# Fitting a nanobody to the loops of a cupin

This site on a cupin from Acetobacteraceae was made almost entirely of loops, with small hydrophobic side chains scattered among exposed backbone and polar groups. The chemical problem was to cover the greasy patches without stripping water from polar atoms that would then have no partner.

Target sequence: MKIAYLYGNLAKHEPFTIRVMMPAHSVIAPHTHNLDEMLTIISGSLDHYTGPKMNPSEGLHMEAGGFVHLPVNMAHALKAGDSGAVLQVSGVGPFVMVYVDPKDDPQHK

Starting nanobody: QLQLVESGGGLVQAGGSMRLSCAASGTSFILVMGWHRQAPGKQRELVARIVAGYPFYDDSVKGRFTISRDNTKNTVYLQMNSLKVEDTAVYYCAARGMTVPGGKIIKTDYWGQGTQVTVSS

Computed backbone of the complex, before any changes:
């Protein structure tokens, strides 16, 4: 998974924009942010899940041009489709991810 | 910096209930609050945590324990029902705080001093 930093400093209280490249079938597990997140699908496809769990029957399919606003502290998760996905994320920092299940954190102690 | 102060522990009979409280004070923004426990001769283990109102429970306590947080007081609660002898442990409040010194995000884990919960048969 790769990140392109387009604008702003993610650690400061200022607007930022990043792009996230999700490989095919990759998963971003249920997590929250302390900000309002504006998420746009740039290319590819993914299933988007709101709430603390990824129930397979409840994913919302999204393709390029898709958009979702995630209110502050709303949990969500993503699963990239067969071609992967590129998504753009904007908000006002600081941008921090906190996983609902601590075992999903790649930096879990 | 955070300071965590637990309260509510003590002795209870099996099948009983007990409520733990943990108040956080300090300058850090609180990302996560939760509870761990350490039984005699065992490693400290996660019991429950709460992230932005979303609880997570260890399987051994699911359905019996309830975690909640009062954000206005920065206080987390653990309601423990249907207590078993194997729930006997020192319970530690835990929190992950965030600061942004010089534009860098720093996350730090904080622990309370622990409170003894003893469940008698």

Every structure, gain and loss described here was computed, and none was measured. Each round modified the incumbent, the best design up to that point. Numbering is sequential along each chain and follows no antibody scheme; residues are the nanobody's unless assigned to the target.

## Round 1: R49F/A52Y

Against the starting design, R49F/A52Y was predicted to make a far poorer binder. In CDR2, R49 had hydrogen-bonded to the backbone of target Y99 and rested on target P102, while A52 lay against target T32 and N73. The variant could not be placed reliably. A lost bond or crowding could have been responsible, but the substitutions could not be judged separately.

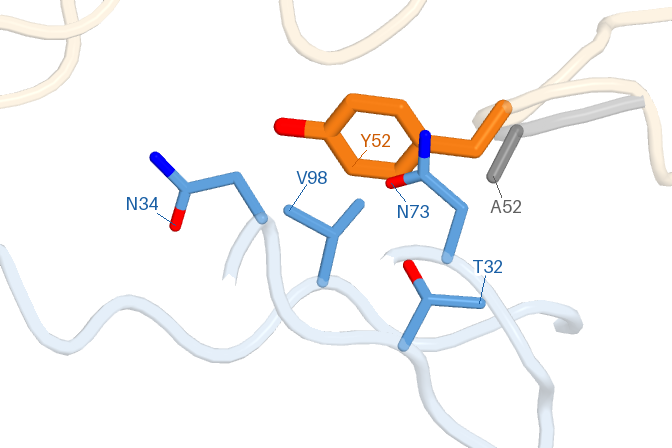
A52Y laid onto the earlier pose, with the old side chain gray, the new one orange and target T32, N34, N73 and V98 blue. Each close-up shows one of several predicted models, with close polar atoms joined by dashes; the text counts only contacts that most of the models share.

## Round 2: Y54L

What Y54L did was reduce predicted binding. This CDR2 tyrosine had nestled among target T32, P52, A75 and V100 and hydrogen-bonded to the backbone of that alanine. Leucine has neither the ring nor the hydroxyl, which probably explained why no convincing complex emerged.

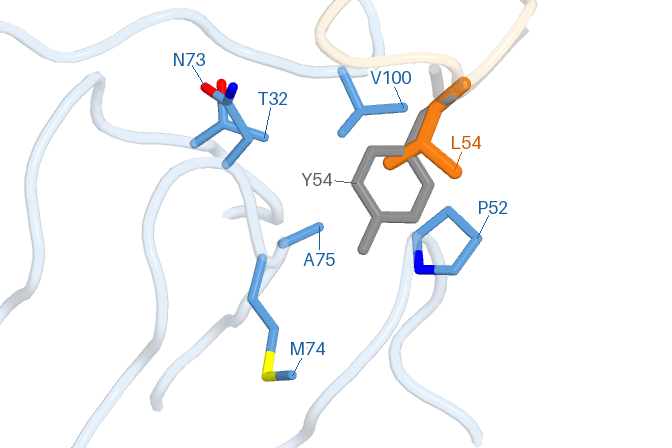
Y54L among target T32, P52, A75 and V100.

## Round 3: G53Q/R96L

G53Q/R96L yielded a binder expected to grip more firmly, and it became the incumbent. Position 53 in CDR2 made no lasting contact before or after. In CDR3, leucine gave up the salt bridge from R96 to target D105 and found no new partner, while A52 lost touch with target T32. The contacts did not explain the gain.

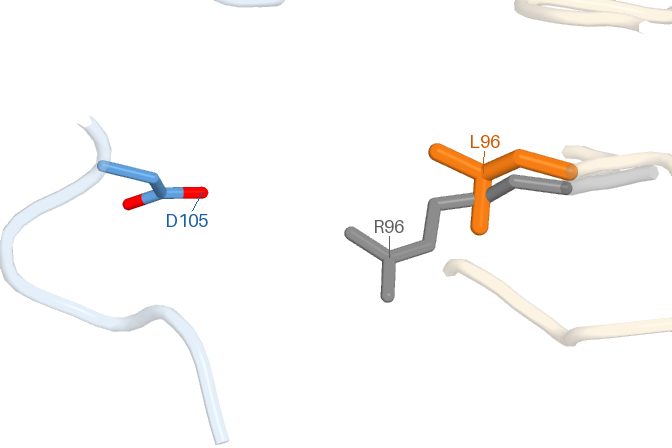
R96L beside target D105.

## Round 4: A52E/G103L

Relative to the new incumbent, A52E/G103L was predicted to bind much more weakly. A52 had rested on target N73, and G103 in CDR3 had grazed target N9 and A11. With both small residues enlarged and a charge added, the model found no dependable binding mode, leaving the blame unassigned.

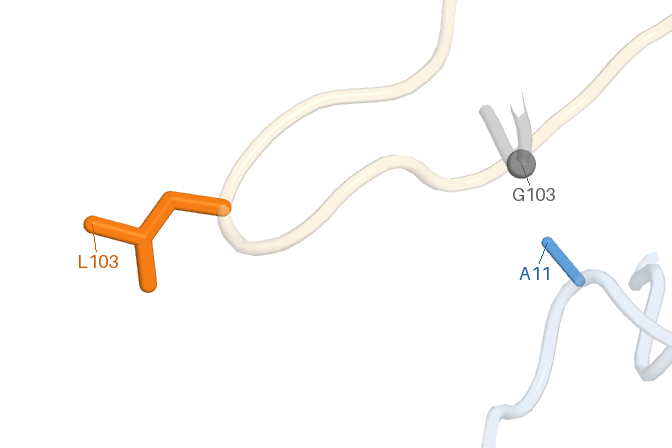
G103L laid onto the earlier pose, near target A11.

## Round 5: F56W

F56W boosted computed binding and was carried forward. The CDR2 phenylalanine had lain against target D101 and P102. Tryptophan kept both contacts and added a hydrogen bond to the aspartate. An indole seemed well suited here, offering a broad face to proline and an NH donor to its neighbour.

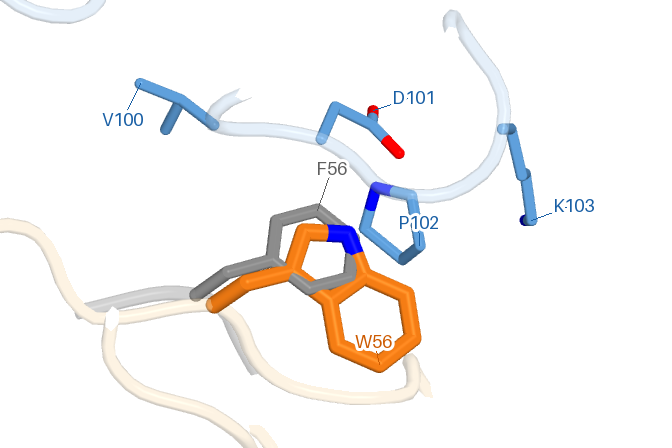
F56W against target D101 and P102.

## Round 6: W56Y

W56Y gave a binder predicted to hold less firmly than the incumbent. Tyrosine still covered target D101 and P102, but its hydrogen bond went to target K103. Apparently that did not make up for losing the larger ring and the bond to the aspartate.

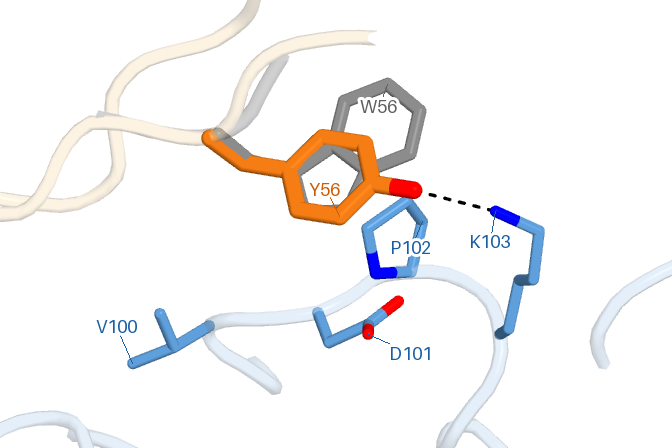
W56Y beside target D101, P102 and K103.

## Round 7: G103L

On its own, G103L was predicted to leave a poorer binder. Glycine had brushed target N9, A11 and K12, whereas leucine settled against the lysine. The added packing may have cost CDR3 a backbone conformation that glycine adopts more easily.

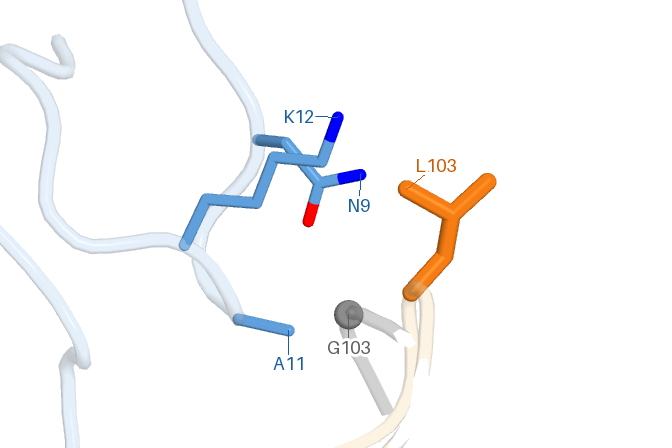
G103L near target N9, A11 and K12.

## Round 8: L31V/Y54W

The effect of L31V/Y54W was to cut predicted binding sharply. L31 in CDR1 had spanned target V96 and V98, and Y54 had bonded to the backbone of target A75. Valine has less reach, and tryptophan is bulkier with a differently placed donor. Either might have accounted for the lack of a well-defined complex.

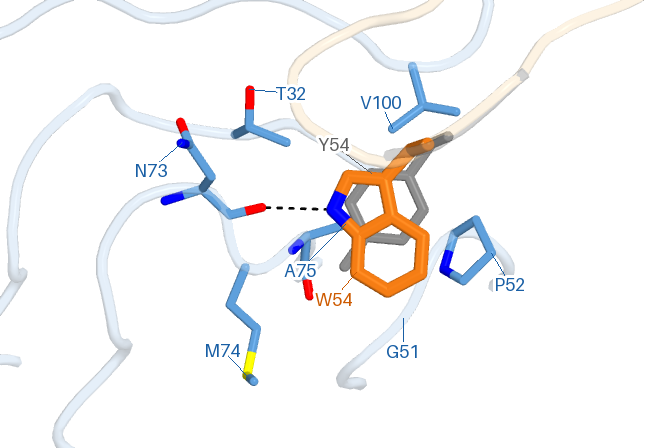
Y54W among target T32, P52, A75 and V100.

## Round 9: R49L

R49L produced a binder with a far looser predicted grip and no trustworthy placement. Leucine could in principle replace some of the arginine's packing on target P102, but its side chain cannot hydrogen-bond to the backbone of target Y99. That suggested the polar tip mattered.

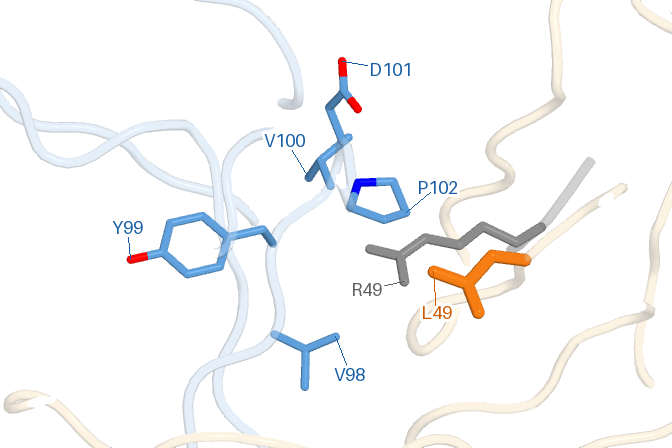
R49L beside the target stretch from V98 to P102.

## Round 10: F29W/Y54G

Against the incumbent, F29W/Y54G came out as a much poorer binder in the prediction. F29 in CDR1 had leaned on target N34, while Y54 had filled the space among target T32, P52, A75 and V100. The variant's position was uncertain. Removing the tyrosine side chain was a plausible cause, although F29W could have contributed.

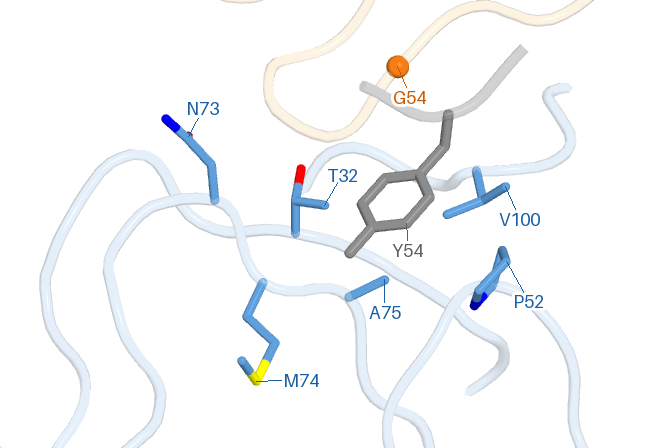
Y54G with target T32, P52, A75 and V100 around it.

## Round 11: L31V

L31V alone greatly reduced modelled binding. Valine kept target V98 but no longer reached target V96, and I105 in CDR3 lost its contact with that residue too. Shortening one side chain seemed to loosen a shared hydrophobic patch. This substitution might therefore have sufficed for the loss in round 8.

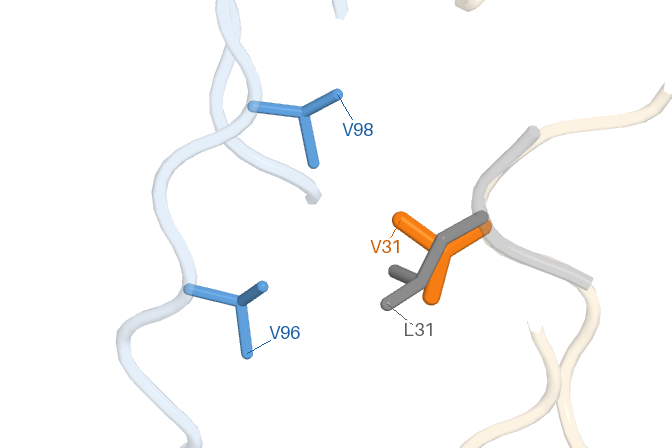
L31V opposite target V96 and V98.

## Round 12: V51D

V51D yielded a binder expected to grip far less firmly. V51 in CDR2 had been tucked against target T32 and V98, and the aspartate variant had no credible docking. Burying a carboxylate there without a countercharge was probably too costly.

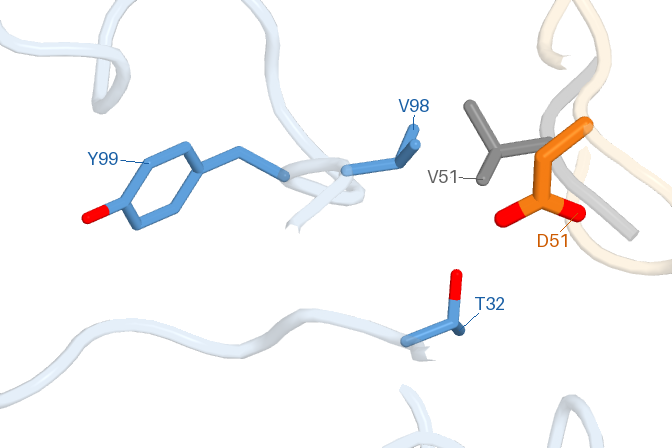
V51D near target T32, V98 and Y99.

## Round 13: A52T

Compared with the incumbent, A52T was predicted to make a poorer binder. Yet threonine kept the contact with target N73, hydrogen-bonded to its backbone and reached target T32. These contacts did not account for the loss, though a branched side chain may have fitted less comfortably than alanine.

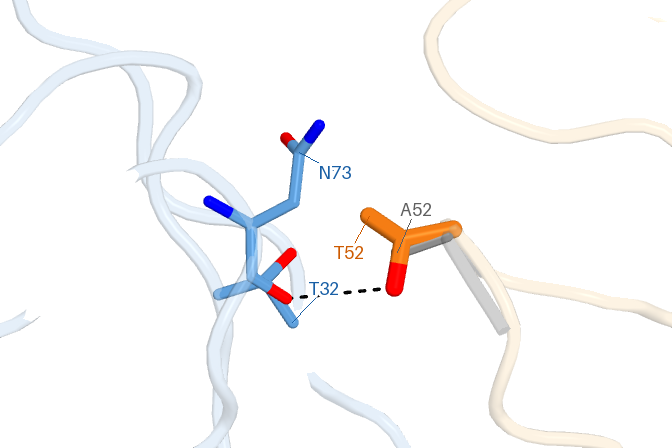
A52T beside target T32 and N73.

## Round 14: W56F/L96R

What W56F/L96R did was lower predicted binding steeply. Restoring both starting residues removed the hydrogen bond to target D101 and recovered the salt bridge to target D105. Their shares could not be separated, but as in round 3, the design with the salt bridge fared worse.

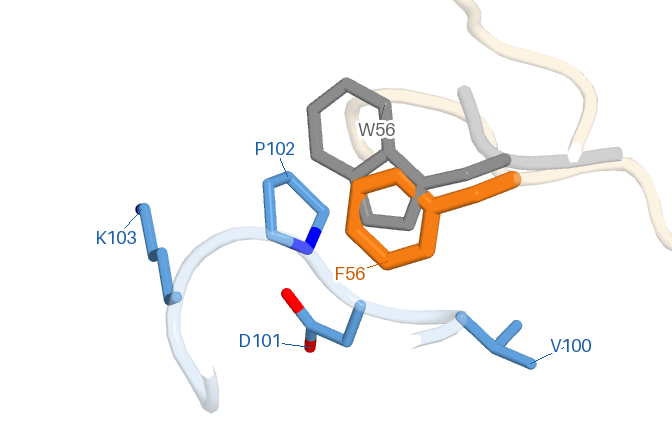
W56F against target D101 and P102.

## Round 15: R49F

R49F gave a much weaker computed grip than the incumbent's, and the complex was poorly defined. A phenyl ring might suit target P102, but it has no donor for the backbone of target Y99. A loss like that of round 1 thus did not require A52Y.

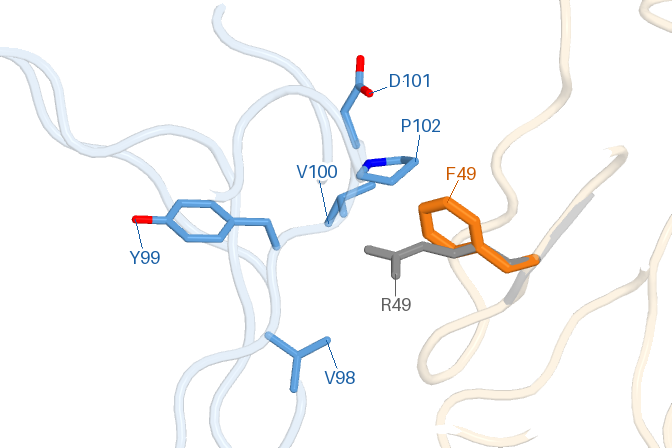
R49F laid onto the earlier pose, near target Y99 and P102.

## Round 16: Y54L

Retried on the current incumbent, Y54L was predicted to leave a far poorer binder. Again no reliable arrangement appeared without the tyrosine's packing and its bond to target A75. The substitutions adopted since round 2 had apparently not made it dispensable.

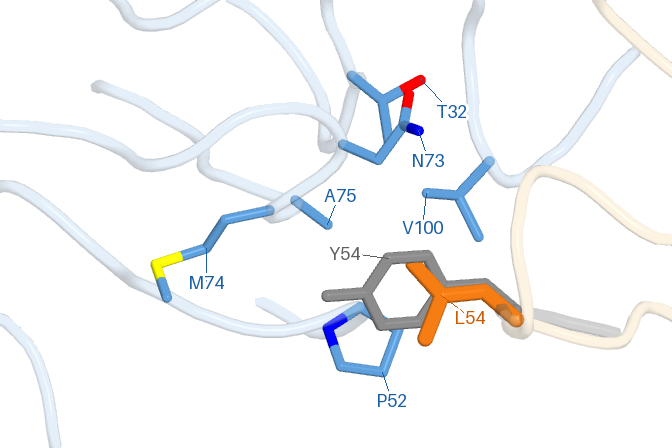
Y54L surrounded by target T32, P52, A75 and V100.

## Round 17: R49Y

R49Y strongly reduced expected binding and left the nanobody's placement unresolved. Tyrosine can donate a hydrogen bond, but its rigid ring presumably could not present that donor to the backbone of target Y99 as the flexible arginine had.

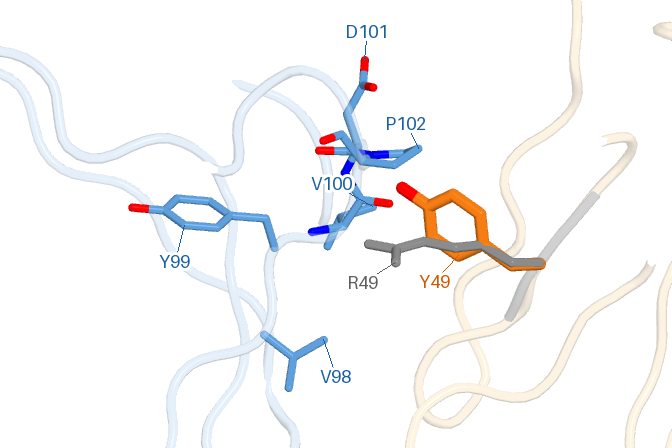
R49Y laid onto the earlier pose, beside target Y99 and P102.

## Round 18: F29E

F29E yielded a binder predicted to grip more firmly, and it was kept. Phenylalanine had only leaned on target N34, whereas glutamate hydrogen-bonded to it, plausibly a better match for an amide. Elsewhere, the nanobody's V100 gained contact with target P94, and L31 lost target V96. That last contact alone was therefore unlikely to explain round 11.

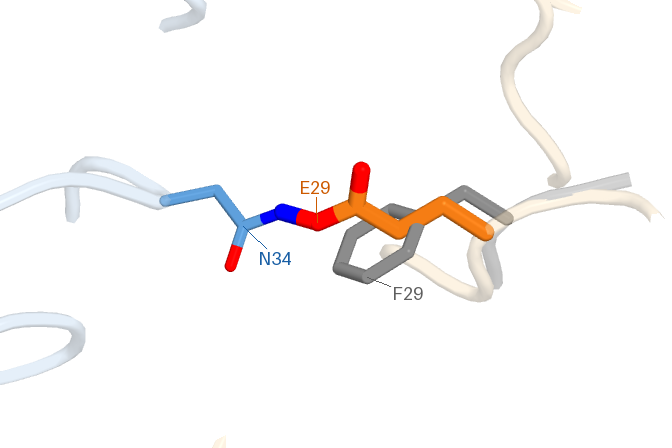
F29E next to target N34.

## Round 19: R49M/K104R

Against that incumbent, R49M/K104R was predicted to bind far more poorly. K104 in CDR3 had only skimmed target A11, and arginine preserved its charge. Methionine could not supply R49's bond to target Y99, making it the likelier, though unproven, reason that no clear complex formed.

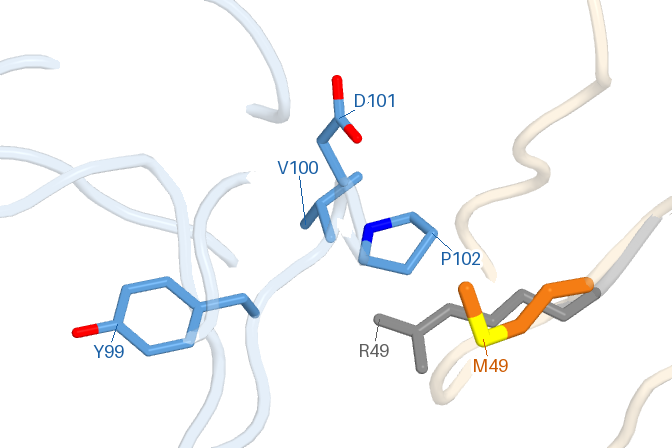
R49M laid onto the earlier pose, near target Y99 and P102.

## What this target wanted

The best design carried F29E/G53Q/F56W/R96L. It was predicted to bind far better than the start, with a confidently modelled interface.

Final sequence: QLQLVESGGGLVQAGGSMRLSCAASGTSEILVMGWHRQAPGKQRELVARIVAQYPWYDDSVKGRFTISRDNTKNTVYLQMNSLKVEDTAVYYCAALGMTVPGGKIIKTDYWGQGTQVTVSS

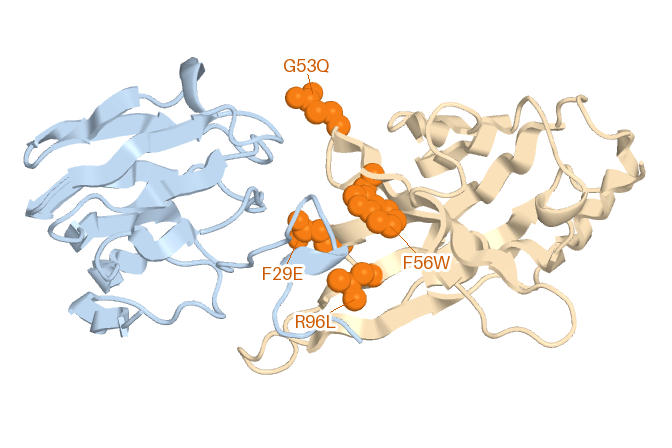
The final complex, with the target pale blue, the nanobody pale orange and side chains that differ from the start as orange spheres.

The predictions favored an interface built on CDR2. Arginine at 49 and tyrosine at 54 each combined packing with a hydrogen bond to the target backbone, and every variant replacing either lost ground. At 56, tryptophan suited target D101 and P102 better than phenylalanine or tyrosine did. Around these, the models preferred a nonpolar valine at 51, leucine's reach at 31 and a hydrogen-bonding glutamate at 29. The nanobody's M98, V100 and I105 together covered the hydrophobic patch at target P94 and V96. Q53 and L96 were favored as a pair, without lasting contacts.

The predictions argued against a carboxylate at 51, a shorter side chain at 31 and added bulk at 52 or 103, even where that bulk brought new contacts.